User: The target is a DNA repair protein from Crocinitomicaceae.

Target sequence: MERNTQNLQVKEIELSYRQDKAVYKGLKISSSEDAFNYFNQSFNQKLLSIQEQFLVIFLNRSNKPIGVLKLSTGGINSTVADIRLIMATALKSLSSAIIIAHNHPSGELKPSQSDIQLTKQIKDACKFFDLQLLDHLILNPVGEYSSFADEGIL

Starting minibinder: RTADELEEELFAAMDQGAPEEELTRLASEARAAARQEFGSDDDYIASFSYDPKTKRIKVTKEPR

Folding the sequences together gives this model.
Amino acid sequence: MERNTQNLQVKEIELSYRQDKAVYKGLKISSSEDAFNYFNQSFNQKLLSIQEQFLVIFLNRSNKPIGVLKLSTGGINSTVADIRLIMATALKSLSSAIIIAHNHPSGELKPSQSDIQLTKQIKDACKFFDLQLLDHLILNPVGEYSSFADEGIL
Amino acid sequence: RTADELEEELFAAMDQGAPEEELTRLASEARAAARQEFGSDDDYIASFSYDPKTKRIKVTKEPR
């Protein structure tokens, strides 16, 4: 086992982050499609059909992306700890808004009850931090998505 | 107090069922501390990393 594997992972993260910056630097997110295009560059495409990933975009007051946080393991199954990490990141980055996303390996775009409950818990927590949850996207392996905001369930 | 310390106090207060007014005040103080520590400019790009030893997020500002 060589250090090359760790270095490649670090470089892939930095390259993905730089691609996001190059594509969307200075551009605000103004629609679910804008958000999807940003998320789609940050999700690990090889894992879309294999395991759930949960990502958060942090935005400034102009709705321009500041950065992306990938939450580890199991998607949205550790509600309290993950919400606190999201809020801590927003606080330290001085974010005014967030967008969250996860993928369904099955291809199903309909949110589960757990997805709906987590979205409400995050939205409620945002109010204390003067933070707005703008949307929750669900992605699938064939490049489709659904949006809580577009569906009127945010 | 630092932003990290106020964040811990806020989450502890939430666990103890503190009044909404106290939670709002602690969050406001934590934001003020963060502005002092990280600056008030919100037009930047950042990277985020999780430190499992401290269980905290480190925010690193990048050049625009």
């Amino acid at each position: 086992m060589e250090r090359n594997t760790q270095n490649l992972q670090v470089k892939e993260i930095e390259l993905s982050y730089r691609q996001d910056k190059a594509v969307y630097k200075g551009l605000k997110i103004s629609s679910s499609e804008d958000a999807f295009n940003y998320f789609n560059q940050s999700f690990n495409q090889k894992l879309l059909s294999i395991q759930e990933q949960f990502l958060v975009i942090f935005l400034n007051r102009s709705n321009k992306p500041i950065g992306v946080l990938k939450l580890s393991t199991g998607g949205i199954n550790s509600t309290v700890a993950d919400i606190r990490l999201i809020m801590a990141t927003a606080l330290k980055s001085l974010s005014s808004a967030i967008i969250i996303a996860h993928n369904h390996p099955s291809g199903e775009l309909k949110p589960s009850q757990s997805d709906i409950q987590l979205t409400k818990q995050i939205k409620d927590a945002c109010k204390f931090f003067d933070l707005q949850l703008l949307d929750h996207l669900i992605l699938n392996p064939v490049g489709e998505y659904s949006s809580f905001a577009d569906e009127g369930i945010l | 107090r630092t932003a990290d310390e106020l964040e811990e106090e806020l989450f502890a207060a939430m666990d103890q069922g503190a009044p909404e007014e106290e939670l709002t005040r602690l969050a406001s103080e934590a934001r003020a501390a963060a502005r002092q520590e990280f600056g008030s400019d919100d037009d930047y790009i950042a990277s985020f990393s999780y430190d499992p030893k401290t269980k905290r997020i480190k925010v690193t500002k990048e050049p625009r």

Advisor: All structures and outcomes here are computed rather than measured, with each effect coming from a comparison of predicted interfaces.

User: What do D4N and D41P do? Binder Asp4 forms a salt bridge with target Lys92, while loop residue Asp41 has no steady partner.

Advisor: Predicted affinity is much lower, so the starting design remains the parent. Asn4 hydrogen-bonds to Lys92, and Pro41 rests on target Leu94. Losing the charge pair or stiffening the loop could be responsible.

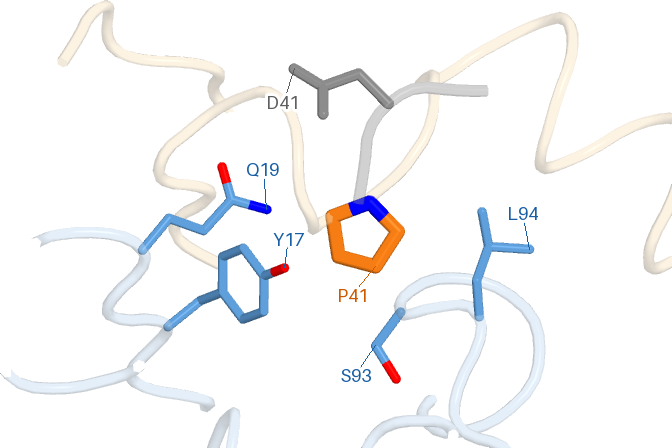
D41P near target Ser93 and Leu94, with the old side chain gray, the new one orange and target residues blue. Only one of the repeated predictions is pictured each time, with dashes for its possible hydrogen bonds; the text follows the consensus of the predictions, so the two can differ.

User: And R31K with I57H? In the binder's second helix, Arg31 touches target Leu91 and the Phe129 backbone; strand residue Ile57 meets target Leu85, Thr89 and Lys92.

Advisor: The pair is predicted to be harmful. Lys31 keeps its partners and adds a salt bridge to target Asp130, but His57 retains only Leu85. A polar ring may suit this largely nonpolar patch poorly.

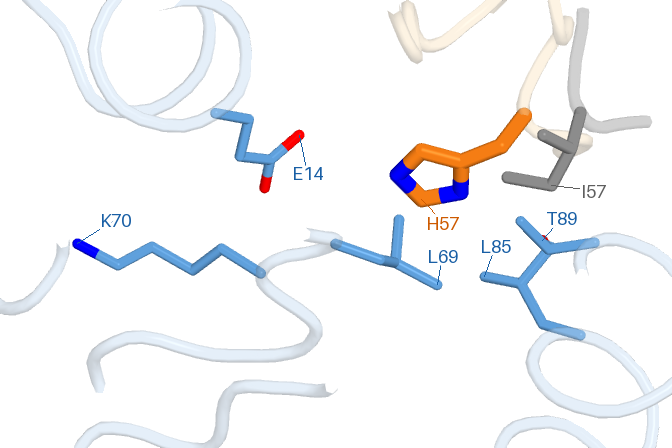
I57H with target Leu69, Leu85 and Thr89.

User: What about T24I, F38N and D41P? Binder Thr24 grazes target Phe128, Phe38 lies against target Lys92, and Asp41 is unengaged.

Advisor: This mutant is a poorer predicted binder. Ile24 and Asn38 make only glancing contacts, and Pro41 reaches target Leu94. The binder shifts and its Tyr44 leaves target Ile66, so weaker strand packing may contribute.

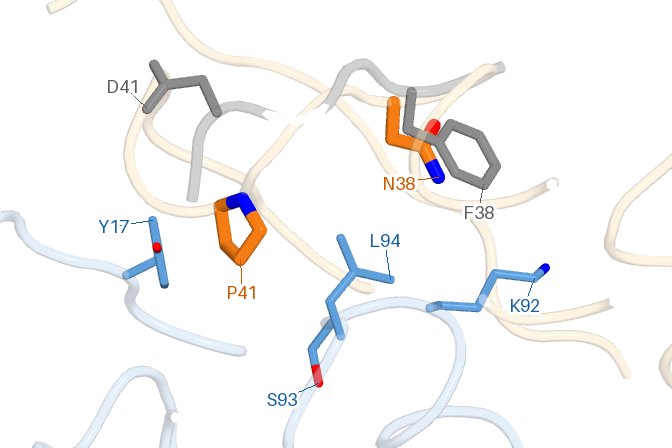
D41P and F38N near target Lys92, Ser93 and Leu94.

User: How does A46Q fare? In the binder's first strand, Ala46 shares a backbone hydrogen bond with target Ile66.

Advisor: It is predicted to be very harmful, and no reliable bound arrangement emerges. Glutamine has the same backbone groups, so its longer side chain probably fits badly where the strands meet.

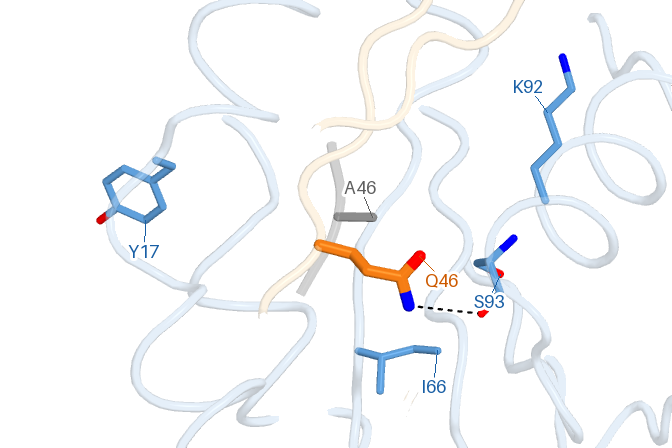
A46Q with target Ile66, Lys92 and Ser93.

User: And D42Q? In the binder's loop, Asp42 hydrogen-bonds to target Asn60 and pairs with target Arg61.

Advisor: Predicted affinity is far lower, and the binder cannot be placed confidently. The short, charged aspartate may help hold the loop against the target.

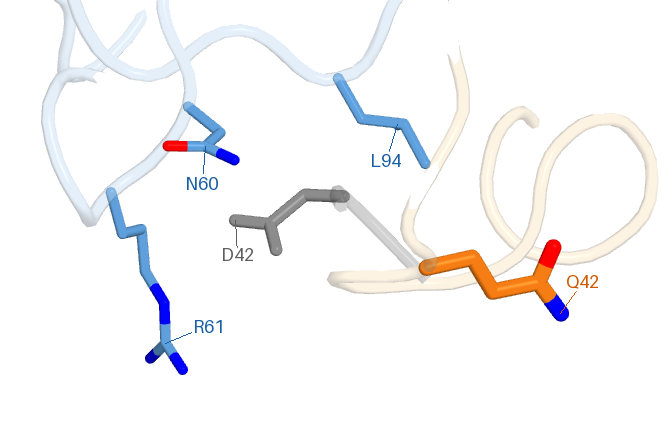
D42Q overlaid on the parent's pose near target Asn60 and Arg61.

User: What if A3L joins T24I and D41P? Binder Ala3 and Asp41 lack steady contacts, and Thr24 brushes target Phe128.

Advisor: The result is a poorer predicted binder. Leu3 packs against target Lys92 and Ile24 against Phe128, while Pro41 skims target Tyr24 and Leu94. However, the binder moves, and its Tyr44 and Ala46 release target Ile66, which may outweigh the added packing.

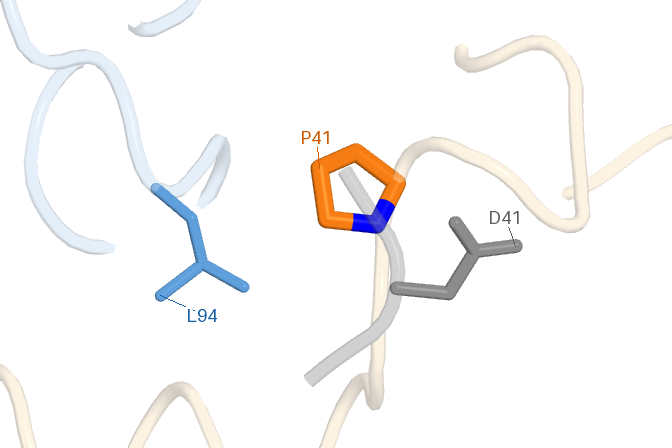
D41P beside target Leu94.

User: What does D43L do? Binder Asp43, in the same loop, only grazes target Lys64.

Advisor: Predicted affinity is much lower. Leu43 brushes target Lys21 instead, binder Tyr44 loses target Ile66, and binder Phe48 loses target Val68 and Leu69. Aspartate may support a loop shape that positions the following strand.

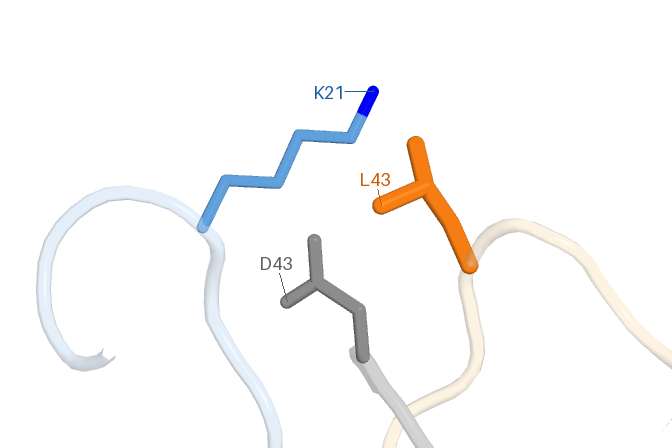
D43L beside target Lys21.

User: How about D4N with A27L? Binder Asp4 pairs with target Lys92, and Ala27, in the second helix, scarcely reaches target Phe128.

Advisor: The combination is predicted to be helpful and becomes the parent. Asn4 hydrogen-bonds to Lys92, while Leu27 nestles against target Leu91, Phe128 and Phe129, plausibly filling a hydrophobic gap. Binder Arg31 also gains a salt bridge with target Asp130.

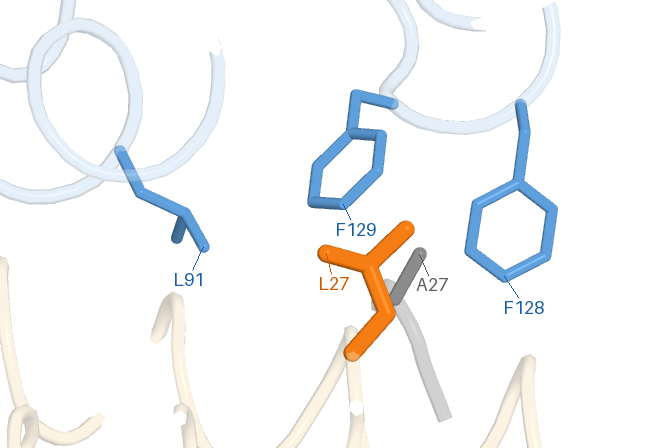
A27L with target Leu91, Phe128 and Phe129.

User: And D41P alone on this parent, where Asp41 still has no steady partner?

Advisor: Predicted affinity is higher, and the change is carried forward. The binder shifts, with Pro41 settling against target Asn60, Ile66 and Leu94. This mutant differs from the first only by Leu27, so that leucine makes a large predicted difference, perhaps by securing a pose in which proline fits.

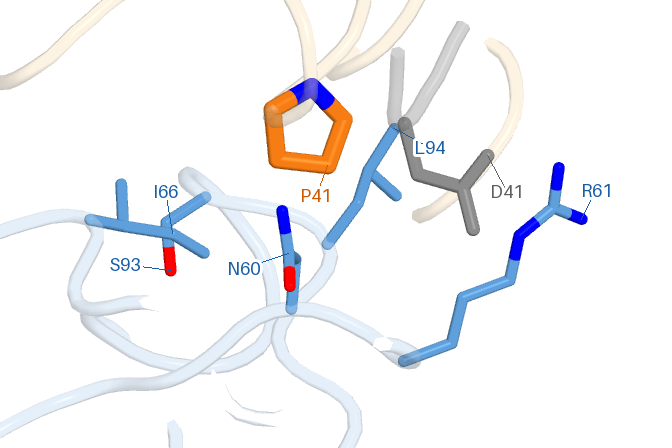
D41P among target Asn60, Ile66, Ser93 and Leu94.

User: What about S28D, S40D and T60I? These binder residues, in the second helix, loop and second strand respectively, make no lasting target contact.

Advisor: This is a better predicted binder and the new parent. None of the replacements engages the target, although binder Pro41 adds target Ser93. The contacts do not explain the gain, and no single change can be credited.

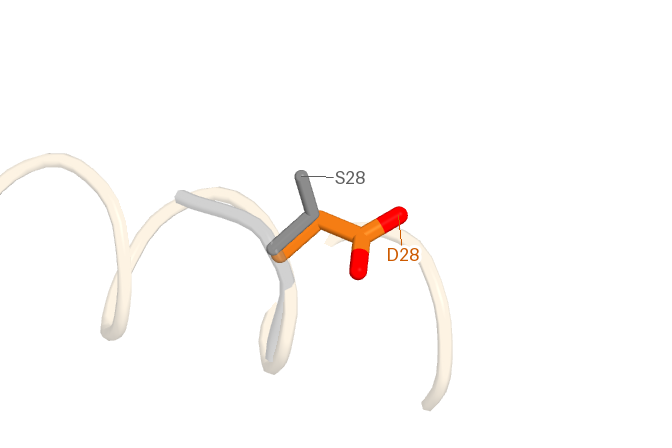
S28D, with no target residue close enough to draw.

User: And D15A, L23E and Y44A? Binder Asp15 pairs with target Arg84, Leu23 touches target Phe128, and Tyr44 covers target Ile66.

Advisor: Together they are predicted to be severely harmful, leaving no dependable pose. Removing a salt bridge, putting charge beside a phenylalanine and deleting an aromatic ring could each contribute.

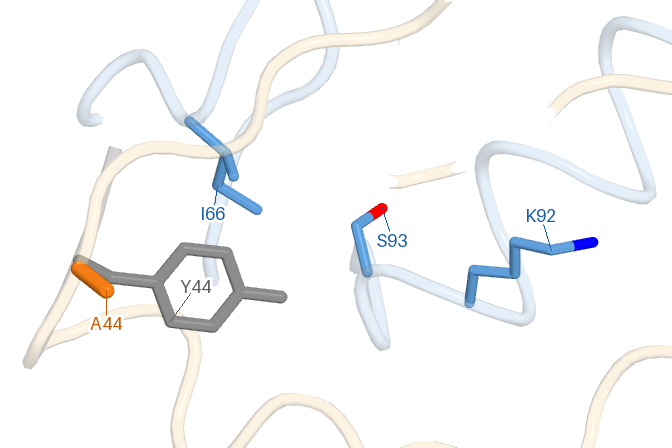
Y44A overlaid on the parent's pose near target Ile66, Lys92 and Ser93.

User: How does L23F fare, enlarging the binder leucine beside target Phe128?

Advisor: Predicted affinity is lower. Phe23 reaches both Phe128 and target Phe129, but binder Leu10 loses both. The ring seems to displace a neighbor's packing.

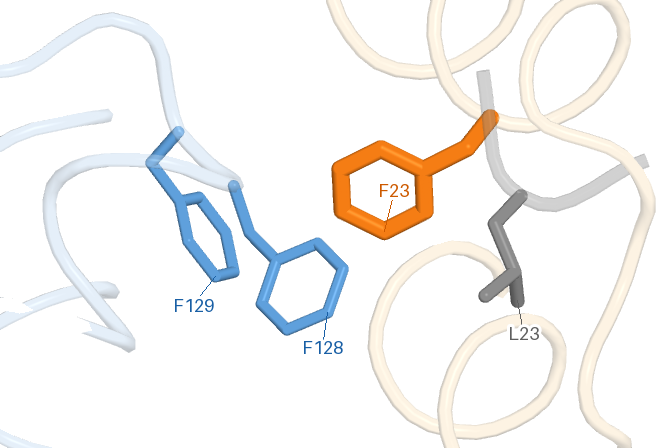
L23F with target Phe128 and Phe129.

User: What about D15E with Y50L? Binder Asp15 forms a salt bridge with target Arg84, and strand residue Tyr50 rests on target Leu85.

Advisor: They are predicted to be harmless but bring no clear gain, so the parent stays. Glu15 and Leu50 keep the same partners, suggesting that charge and nonpolar contact matter more here than exact shape.

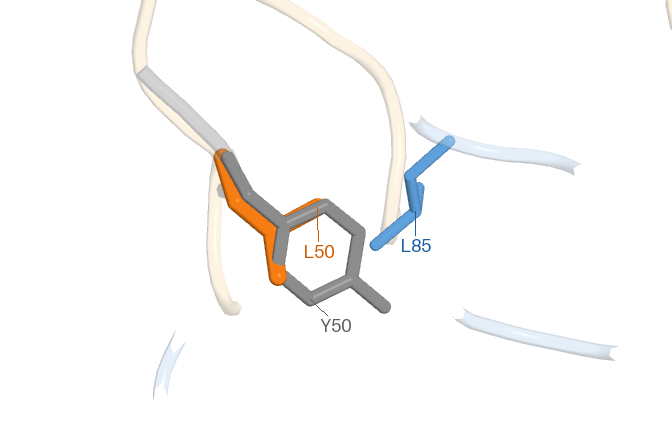
Y50L beside target Leu85.

User: And F11Y, D15Q and F48E? In the first helix, binder Phe11 touches target Arg84, Ala88 and Phe129, and Asp15 pairs with Arg84. Strand residue Phe48 sits among target Phe58, Gly67, Val68, Leu69, Thr89 and Ser93.

Advisor: This mutant is a far poorer predicted binder, with no trustworthy placement. Burying glutamate in that mostly nonpolar pocket is a likely cost, though the other changes may add to it.

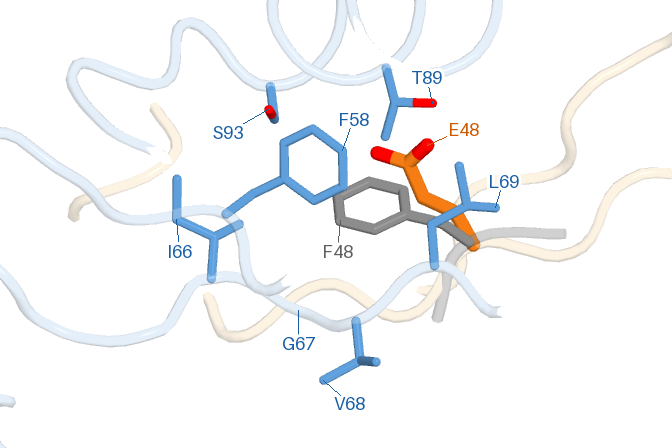
F48E overlaid on the parent's pose near target Phe58, Val68 and Leu69.

User: What do L23I and A34E do? Both are in the binder's second helix, Leu23 against target Phe128 and Ala34 against target Lys92 and Leu94.

Advisor: Predicted affinity is much lower. Both keep their partners, and Glu34 even forms a salt bridge with Lys92. Yet binder Leu10 and Leu27 lose Phe128, and binder Phe38 loses Lys92. Either isoleucine's branching or glutamate's bulk may disturb the helix packing.

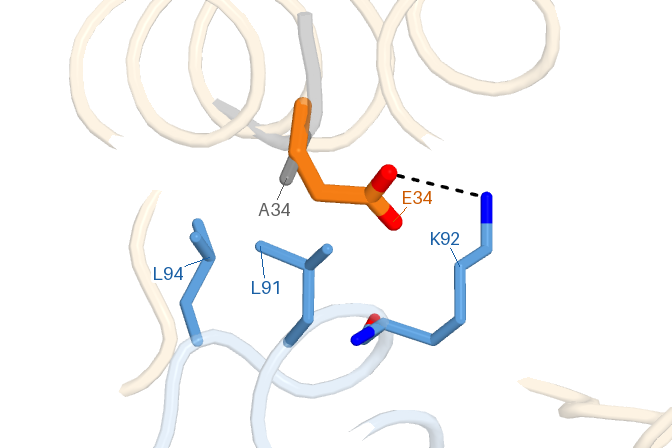
A34E with target Leu91, Lys92 and Leu94.

User: How about L10F, Y44F and F48L? Binder Leu10 touches target Phe128 and Phe129, Tyr44 meets target Ile66, and Phe48 fills the pocket by target Phe58.

Advisor: The set is predicted to be very harmful, and the binder's position becomes uncertain. All the replacements are hydrophobic, so shape, or the lost tyrosine hydroxyl, probably matters too.

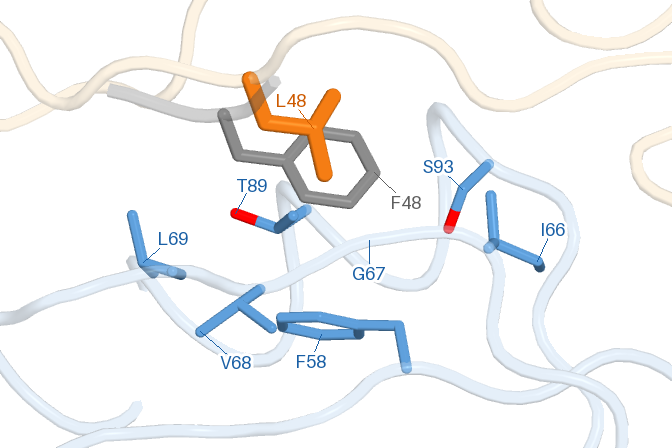
F48L overlaid on the parent's pose near target Phe58, Leu69 and Thr89.

User: And D42Y, I45F and I57D? Binder Asp42 hydrogen-bonds to target Asn60, Ile45 brushes target Pro65 and Ile66, and Ile57 contacts target Leu69, Leu85, Thr89 and Lys92.

Advisor: Predicted affinity is far lower, without a credible pose. Replacing Asp42 was already costly alone, and a charge at position 57 would probably sit badly among leucines.

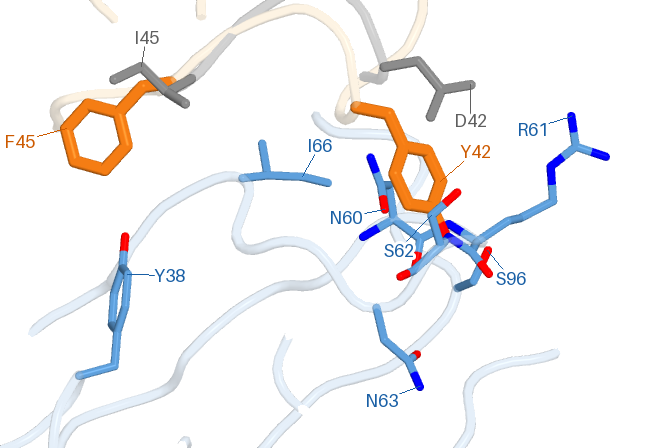
D42Y and I45F overlaid on the parent's pose near target Asn60, Arg61 and Ile66.

User: What about F38N with F48Y? Binder Phe38 leans on target Lys92, and Phe48 occupies the pocket lined by target Phe58 and Gly67.

Advisor: They give a much poorer predicted binder. Asn38 hardly reaches Lys92. Tyr48 makes backbone hydrogen bonds with target Val68 and Lys70 but loses Phe58 and Gly67. The hydroxyl may not fit the pocket, though losing the Phe38 ring could also matter.

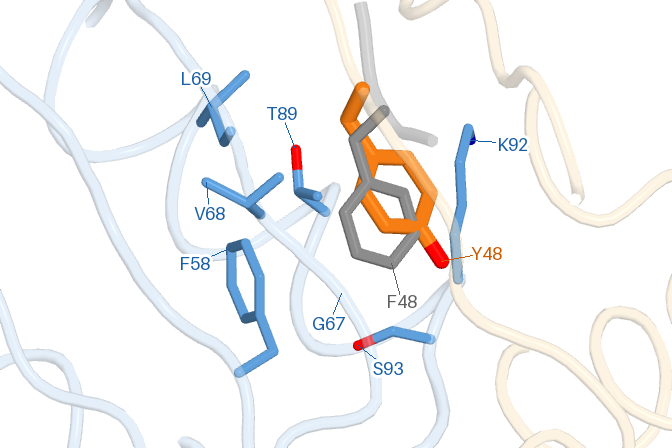
F48Y with target Phe58, Gly67, Val68 and Leu69.

User: And A34Q, A46I and I57W? Binder Ala34 touches target Lys92 and Leu94, Ala46 pairs with the target's Ile66 backbone, and Ile57 lies against target Leu69, Leu85, Thr89 and Lys92.

Advisor: These are predicted to be highly harmful, and no convincing complex forms. Each enlarges a side chain at the interface, so crowding is plausible, as with A46Q.

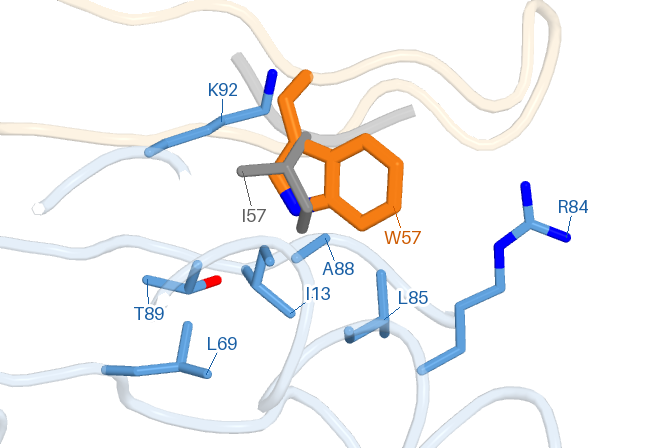
I57W overlaid on the parent's pose near target Leu85, Ala88 and Thr89.

User: Which design is best overall, and what does this target want?

Advisor: The best carries D4N, A27L, S28D, S40D, D41P and T60I. Its predicted affinity is far higher than the starting design's, and its modelled interface is confident.

Final sequence: RTANELEEELFAAMDQGAPEEELTRLLDEARAAARQEFGDPDDYIASFSYDPKTKRIKVIKEPR

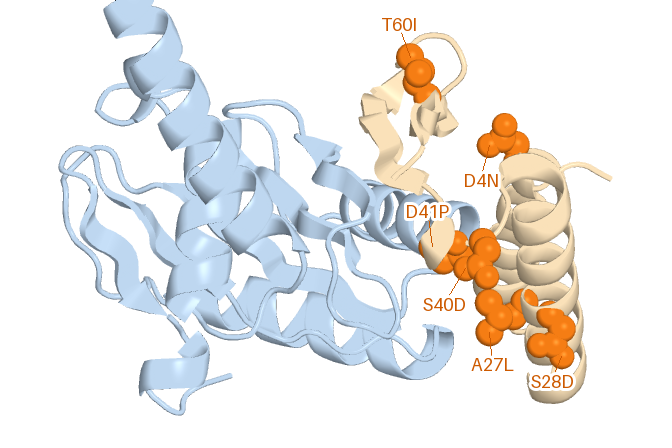
The final complex, with the target pale blue, the binder pale orange and changed side chains as orange spheres.

The predictions favor hydrophobic cover for target Leu91, Phe128 and Phe129, supplied by binder Leu10, Phe11, Leu23 and especially Leu27. They also favor a strand paired with target Ile66 through a small Ala46, flanked by Tyr44 and by Phe48 in the pocket at target Phe58. Binder Ile57 provides aliphatic packing against target Leu69 and Leu85.

The binder's loop does best with Asp42, Asp43 and, once Leu27 is present, Pro41. Around the edges, an acid at binder position 15 meets target Arg84, Arg31 meets target Asp130, and position 50 accepts tyrosine or leucine.

The predictions argue against added bulk at binder positions 23 and 46 and against replacing Asp42 or Asp43. Less certainly, since these changes came only in combinations, they disfavor enlarging Ala34 or replacing Phe38, Phe48 or Ile57. A new salt bridge or hydrogen bond is no assurance of higher predicted affinity when existing packing is lost.